Client: This site is mostly strands, with small hydrophobic side chains set among charged and polar ones. How does a binder cover the greasy parts while giving the polar groups partners?

Consultant: That is the problem posed by 10567_t:CDS:1, a protein from Ambispora, possibly shown here as a single domain. Every structure and binding verdict is computed, not measured.

Client: The target sequence is MATNSGATELPQSTPVLIGQLLQRRKFIVNESNKVTQFGKETISSTSTVFLRDCNDCEYIIDGTCTKVMIENCNNLVLKANKKIVTSIIEVWKSQNVTLKINSQVQTLQLDDCHKVNVEYDSVKHFHSIVWTGTKELELTLLEDGEVKHKITKTQEQESSNNSQPTQSIIRLINGELVEERLIRAEKGYPITERELREWKQKNNVA

The starting nanobody is QVQLQESGGGLVQPGGSLRLSCAASGTFLKDFATGWYRQAPGKERELVASILSSGKTNYAESVEGRFTISRDNVKNTLYLQMNSLKPEDTAMYYCRDWGADSWGQGTQVTVSS

In silico complex, binder last:
């Protein structure tokens, strides 16, 4: 977690470990044509890795960290090899991103992306992709180097209202990768139509 | 099991050339960035050259224009062509595969005047 002194500052363009209470973040900003490894000497379980405005770069997460965030990057490859404490990777406003995930990432969130390729080394490391405004998504779940599941989406589902884009979730359901639309439940929590119907049946809603 | 095997080092006169090779097994070098490091006695390893999965290359300032990194995806082999060698290029050269977090055992390059 990177620590800010209470002033509004732009993130630094090079990795800076800030060990103060407010934030322990590793920023890489405006980097081009480079490979960077985050090893145990560089990051820890309290570090958030945040990549912004990077082009033609390749990153390997080879130490424990809290979370990985990618914003406005183009032609990026990221390999996640070690524990991510939150099990979350988030990607926004990015193009041609390849994620090679070799550890537990339960939630992959994609917003406003184009051409995202995701590969998990094991089915057990995958739980869901939540995505909005993203085009050309490919997800591959491997097991022992062999493809077990694959889904390709070339276009997001069309929005059903003009105020917000449609959000979708991809999960394994009964041995198949399935994309479902997320809707808002009564208190505004996202849920699928299938989950809502199952809840109503289980609770004998009359 | 990932293995990286360097070869092509040796003794050469200043101004000479050598071509280093790194043959890989258990991984595909094209899938992630790879590169060459070197380490002179008593010094830290330093990055000499890298090549991304896309084929884009990067070089240390000390070798720019003299060294060329390349990758043969069919042979799964990484190369470093070293021209106009200088005594300060004397070092153990190591192949690095970031994707597999793997290093080769190294090959010695000695430039002797």
């Amino acid at each position: 977690m990177a620590t800010n002194s209470g002033a509004t500052e732009l993130p630094q363009s090079t990795p800076v470990l800030i060990g103060q209470l407010l934030q322990r973040r590793k920023f890489i900003v405006n980097e081009s044509n480079k490979v960077t490894q985050f090893g145990k000497e560089t990051i820890s379980s309290t570090s958030t890795v945040f990549l912004r405005d990077c082009n033609d770069c390749e990153y390997i997460i080879d130490g424990t960290c809290t979370k990985v965030m990618i914003e406005n990057c183009n032609n990026l490859v990221l390999k996640a090899n070690k524990k991510i404490v939150t099990s979350i990777i988030e990607v926004w406003k990015s193009q041609n991103v390849t994620l090679k995930i070799n550890s537990q990432v339960q939630t992959l969130q994609l917003d406003d992306c184009h051409k995202v390729n995701v590969e998990y080394d094991s089915v057990k490391h995958f739980h869901s992709i939540v995505w909005t405004g993203t085009k050309e998504l490919e997800l591959t779940l491997l097991e022992d180097g062999e493809v077990k599941h694959k889904i390709t989406k070339t276009q997001e589902q069309e929005s059903s209202n003009n105020s917000q884009p449609t959000q979708s979730i991809i999960r394994l359901i009964n041995g198949e990768l399935v994309e479902e639309r997320l809707i808002r439940a009564e208190k505004g929590y996202p849920i699928t139509e299938r989950e809502l119907r199952e809840w109503k049946q289980k609770n004998n809603v009359a | 099991q990932v293995q990286l095997q360097e070869s092509g080092g040796g003794l050469v006169q200043p101004g000479g050339s050598l071509r280093l090779s790194c043959a890989a097994s258990g991984t595909f070098l094209k899938d992630f960035a790879t590169g060459w490091y070197r380490q002179a006695p008593g010094k830290e390893r330093e990055l000499v050259a890298s090549i991304l999965s896309s084929g884009k290359t990067n070089y240390a300032e000390s070798v720019e224009g003299r060294f060329t990194i390349s990758r043969d995806n069919v042979k799964n082999t990484l190369y470093l062509q070293m021209n106009s060698l200088k005594p300060e290029d004397t070092a153990m050269y190591y192949c690095r595969d970031w994707g597999a977090d793997s290093w080769g055992q190294g090959t010695q390059v000695t430039v002797s005047s």

Numbering runs sequentially along each chain, not by an antibody scheme, and mutations are always in the binder. Take F32S in CDR1, where Phe32 rests against target Glu58, Ile60, Val77 and Lys79. Is it enhancing, neutral or detrimental?

Consultant: Strongly detrimental, as predicted against the starting design, and the binder cannot be placed reliably. Serine probably leaves uncovered the hydrophobic patch that the ring fills.

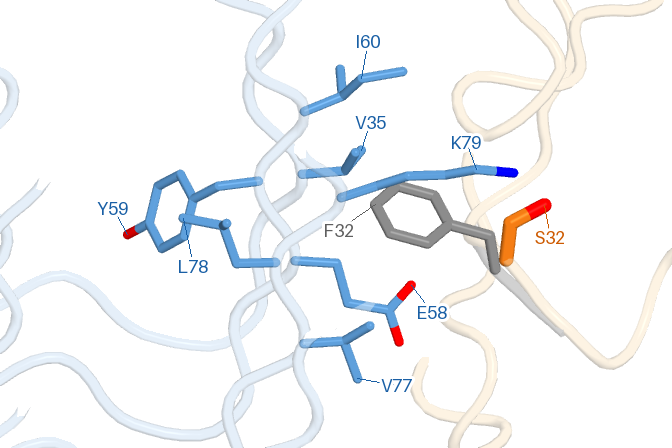
F32S laid onto the earlier pose near target Glu58, Ile60, Val77 and Lys79, with the old side chain gray, the new one orange and target residues blue. Each close-up shows one of several predicted models, with close polar atoms joined by dashes; a bond that most other predictions lack is treated as absent in the text.

Client: How does K30S/S54R change affinity? Lys30 in CDR1 has no consistent target contact, and Ser54 in CDR2 only grazes target Glu58.

Consultant: It probably raises it, and this mutant becomes the running best. Ser30 still makes no lasting contact, but Arg54 lies against target Asn75 and hydrogen bonds to target Thr98 and the Asn96 backbone. Arginine's reach and multiple donors plausibly suit this polar patch, though the two mutations cannot be credited separately.

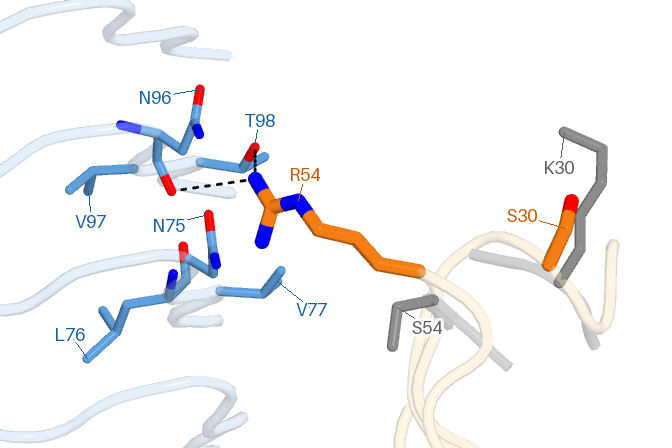
K30S/S54R, with target Asn75, Asn96 and Thr98.

Client: Ser53 in CDR2 hydrogen bonds to target Glu58 through both backbone and side chain. Is binding preserved, improved or reduced following S53T?

Consultant: Greatly reduced in the prediction, with no dependable pose. Threonine keeps the hydroxyl, so I suspect its added methyl crowds a snug spot or turns that hydroxyl away.

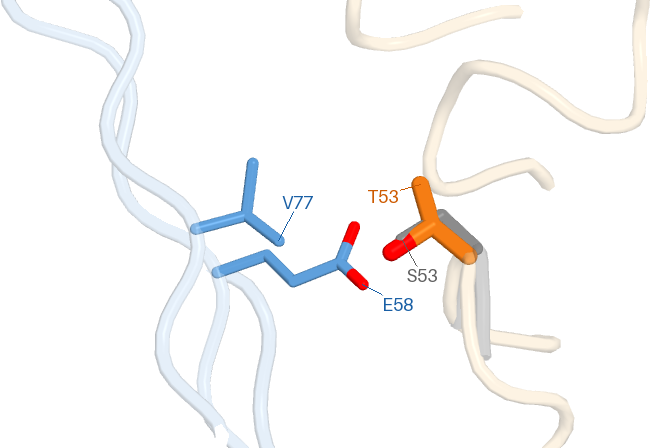
S53T laid onto the earlier pose, with target Glu58 and Val77.

Client: I'm deciding whether to order S53Y, which replaces that same partner of target Glu58. Does it bind better or worse than the running best?

Consultant: Far worse, by prediction, and the binder's position is uncertain. Tyrosine carries its hydroxyl at the end of a large ring, probably too far out to do serine's job.

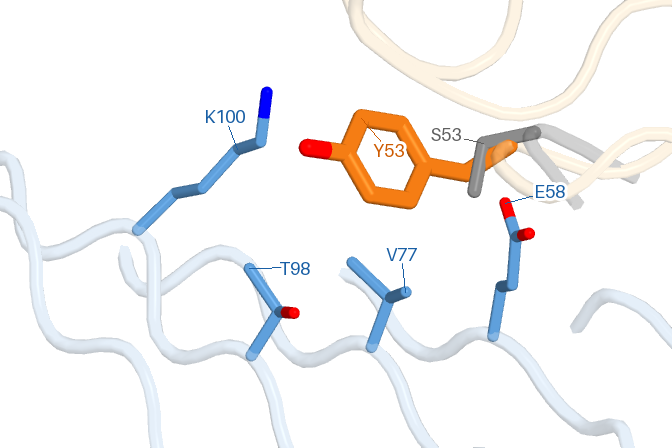
S53Y, with target Glu58, Val77, Thr98 and Lys100.

Client: Does T57I/G99N lose affinity? Thr57 in CDR2 and Gly99 in CDR3 make backbone hydrogen bonds to target Asn33 and Lys79, respectively.

Consultant: Yes, predicted affinity falls steeply, and no convincing complex emerges. Backbone bonds depend on local shape, which either a bulkier residue at 57 or the loss of glycine's flexibility could disturb.

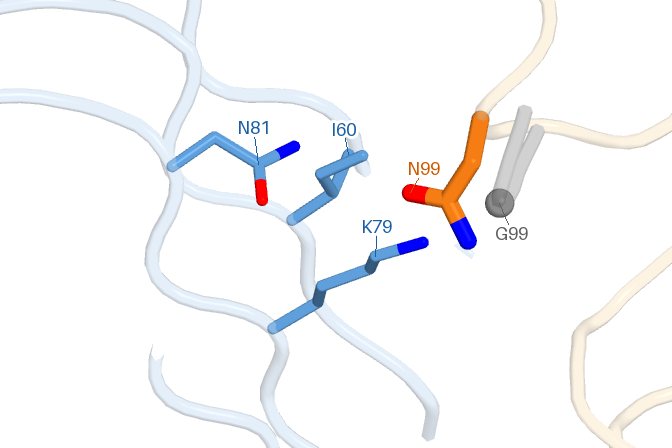
G99N laid onto the earlier pose, with target Ile60, Lys79 and Asn81.

Client: Phe28 in CDR1 has no regular contact with the target. Would F28N make a stronger or weaker candidate?

Consultant: Stronger, the predictions suggest, so it joins K30S/S54R in the running best. Asn28 has no regular contact either, so its contacts don't explain the gain. An effect on loop shape is possible, but that is a guess.

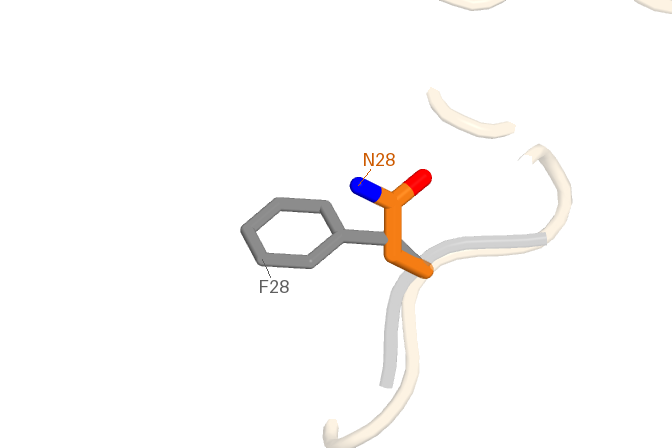
F28N, with no target residue close enough to be drawn.

Client: Arg54 now lies against target Asn75 and hydrogen bonds to target Asn96, Thr98 and the Leu76 backbone. How would you classify R54T?

Consultant: Detrimental to predicted binding. Thr54 only skims target Glu58, much as serine did. This mutant isolates position 54 and suggests that a short hydroxyl side chain cannot reach the partners arginine finds.

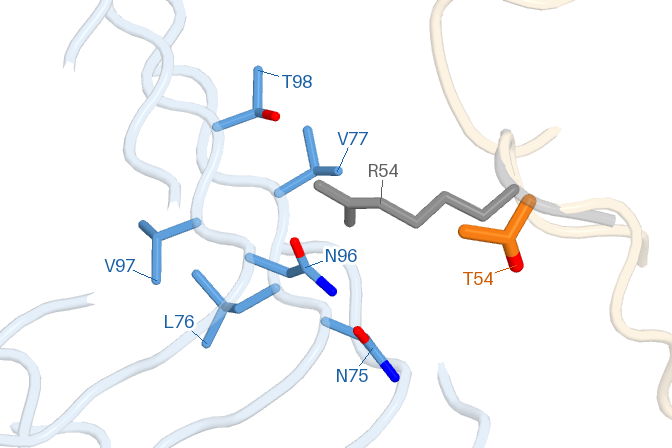
R54T, with target Asn75, Leu76, Asn96 and Thr98.

Client: What does K56Y/W98H do to affinity? Lys56 in CDR2 touches target Asn33 and forms a salt bridge with target Asp56, while Trp98 in CDR3 sits on target Val35.

Consultant: It probably lowers it a great deal, and the model finds no trustworthy placement. Tyrosine cannot supply the positive charge, and histidine offers less hydrophobic surface than tryptophan. Either could be responsible.

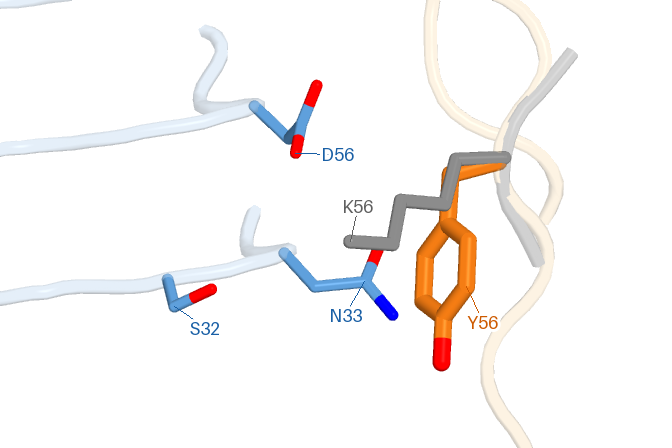
K56Y laid onto the earlier pose, with target Ser32, Asn33 and Asp56.

Client: Ala33 in CDR1 nestles against target Val35 and Glu58, and its backbone bonds to the latter. Gly99's backbone bonds to target Lys79. Is binding preserved, improved or reduced with A33S/G99P?

Consultant: Sharply reduced, as computed, with the pose unresolved. Serine puts a polar group beside a valine, and proline constrains the backbone. Both mutants that replace Gly99 fare badly, but each carries a second mutation, so the blame stays open.

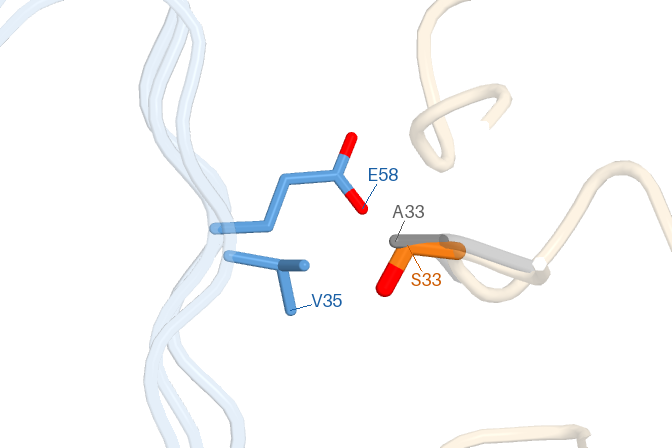
A33S laid onto the earlier pose, with target Val35 and Glu58.

Client: Suppose I order S53F, at the serine that bonds twice to target Glu58. Better or worse than the running best?

Consultant: Much worse in the model, with no reliable arrangement of the two chains. Phenylalanine adds bulk and removes the hydroxyl. Together with threonine and tyrosine, it suggests there is little room for anything larger than serine.

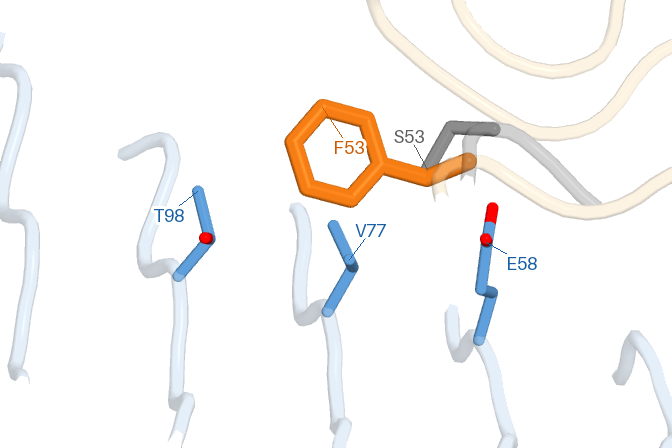
S53F, with target Glu58, Val77 and Thr98.

Client: Leu52 in CDR2 leans on target Asp56 and Glu58, and Arg96 in CDR3 hydrogen bonds to target Gln37. Does L52F/R96P lose affinity?

Consultant: Yes, a large loss is predicted, and the binding mode is unclear. The ring may not fit leucine's space, while proline removes arginine's donors and may distort the base of CDR3. This mutant cannot separate those effects.

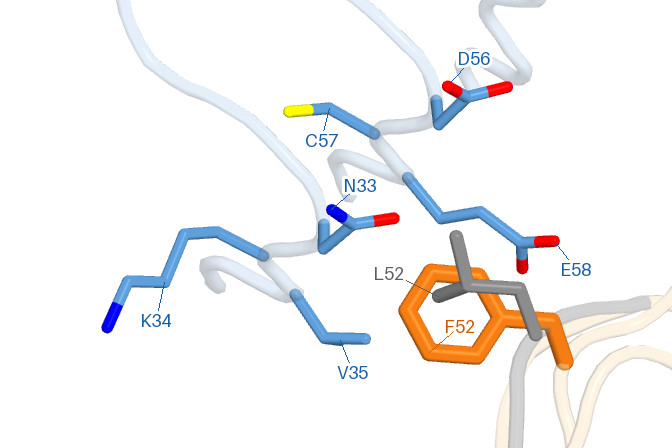
L52F, with target Asn33, Val35, Asp56 and Glu58.

Client: In the running best, Phe32 contacts target Glu58, Tyr59, Ile60, Val77 and Lys79. Is F32H a stronger or weaker candidate?

Consultant: Far weaker, the model suggests. His32 only brushes target Glu58 and Lys79, and binder Asp31 loses its salt bridge to target Lys100. A smaller, more polar ring apparently cannot cover the isoleucine and valine.

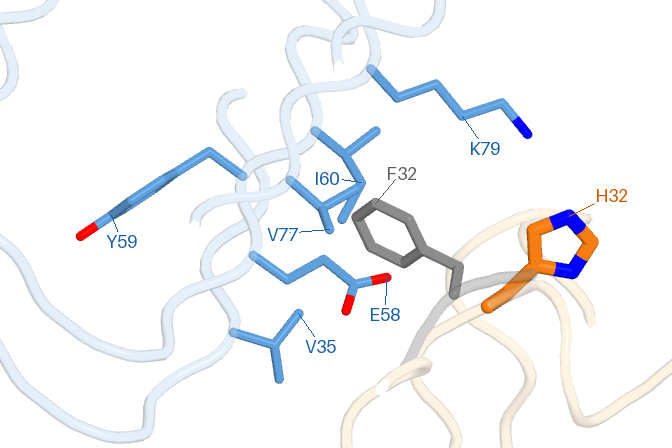
F32H, with target Glu58, Tyr59, Ile60, Val77 and Lys79.

Client: Trp98 rests on target Val35. Is W98M enhancing, neutral or detrimental?

Consultant: Detrimental, according to the prediction, although Met98 still touches that valine. Binder Arg54 trades its hydrogen bond with target Asn96's side chain for packing. Binder Asp31 loses its backbone bond to target Lys100, and binder Asn58 its bond to the target Asn33 backbone. The broad, rigid tryptophan may help hold the whole binder in position.

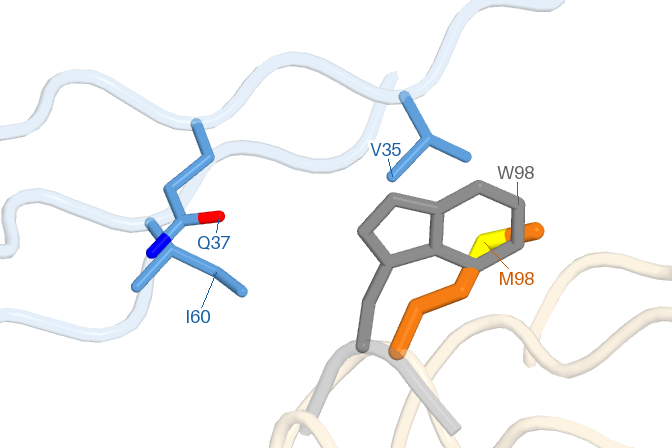
W98M, with target Val35, Gln37 and Ile60.

Client: How does F32G change affinity, given the phenylalanine's contacts around target Ile60 and Val77?

Consultant: It probably lowers it drastically. Gly32 keeps only a faint contact with target Glu58. As with serine and histidine, the likely cause is lost hydrophobic coverage, and glycine may also loosen the loop.

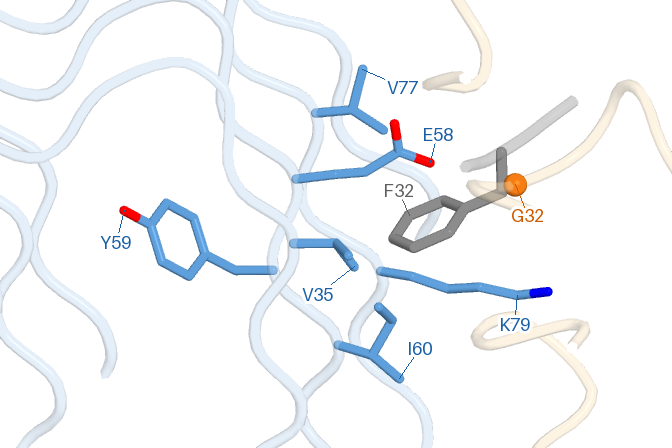
F32G, with target Glu58, Tyr59, Ile60, Val77 and Lys79.

Client: Asp31 in CDR1 holds target Lys100 by a backbone hydrogen bond and a salt bridge. Asp101 in CDR3 sits near the like-charged target Asp62. Is binding preserved, improved or reduced following D31P/D101A?

Consultant: Heavily reduced, as modelled, and no credible pose remains. Alanine could relieve repulsion, but proline removes the salt bridge and may bend the loop beside Phe32. Any benefit of D101A cannot be read from this pair.

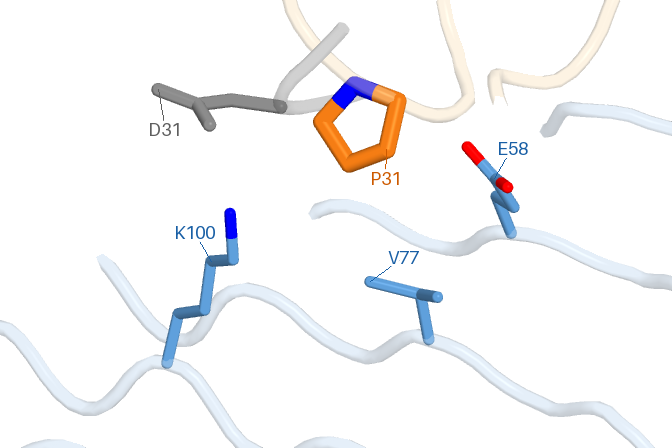
D31P laid onto the earlier pose, with target Glu58, Val77 and Lys100.

Client: I'm considering L52Y, at the leucine lying against target Asp56 and Glu58. Does it bind better or worse than the running best?

Consultant: Predicted binding drops badly, and the binder finds no settled position. This mutation stands alone, so it suggests an aromatic ring is too bulky here, which also fits the L52F/R96P mutant.

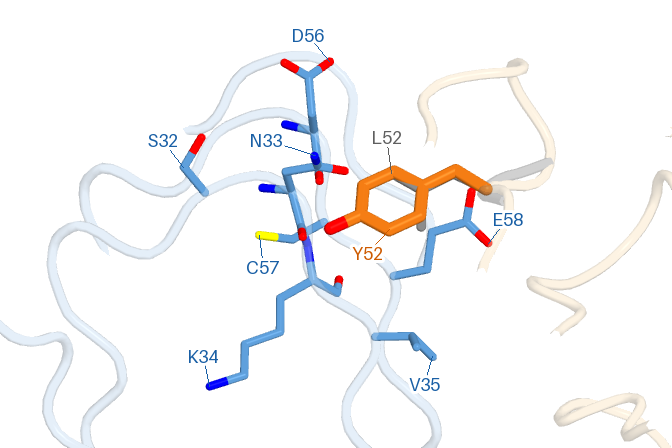
L52Y laid onto the earlier pose, with target Asn33, Val35, Asp56 and Glu58.

Client: Which design is best overall?

Consultant: The one carrying F28N/K30S/S54R. It is predicted to bind far better than the starting nanobody, and its interface is modelled with confidence.

Its sequence is QVQLQESGGGLVQPGGSLRLSCAASGTNLSDFATGWYRQAPGKERELVASILSRGKTNYAESVEGRFTISRDNVKNTLYLQMNSLKPEDTAMYYCRDWGADSWGQGTQVTVSS

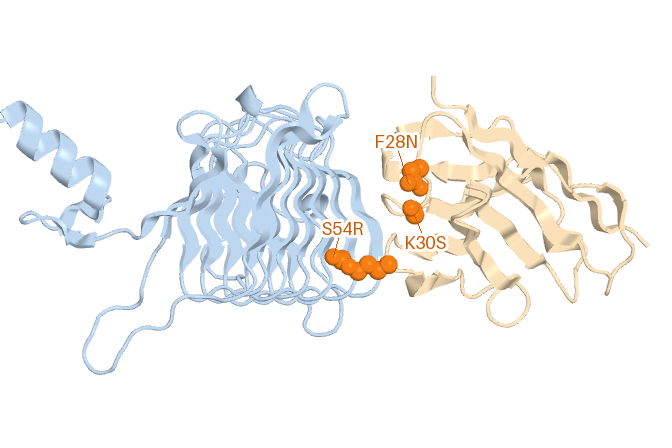
The final complex, with the target pale blue, the binder pale orange and side chains that differ from the start as orange spheres.

Client: So what does this target want from a binder?

Consultant: The predictions favor a large hydrophobic ring at binder position 32, over target Ile60 and Val77, and a small serine at 53, bonded to target Glu58. They favor leucine at 52, tryptophan at 98 against target Val35, and a long, donor-rich arginine at 54 reaching target Asn96 and Thr98. Asparagine at 28 is preferred to phenylalanine for unclear reasons.

The modelled interface also uses salt bridges from binder Asp31 to target Lys100 and from binder Lys56 to target Asp56, a hydrogen bond from binder Arg96 to target Gln37, and backbone bonds from binder Ala33, Thr57 and Gly99. Those positions change only in paired mutations, so their individual weight is uncertain.

The predictions argue against small or polar residues at 32, extra bulk at 52 or 53, and shortening 54 or shrinking 98. Prolines at the contacting positions deserve caution too, though each appears only alongside another mutation.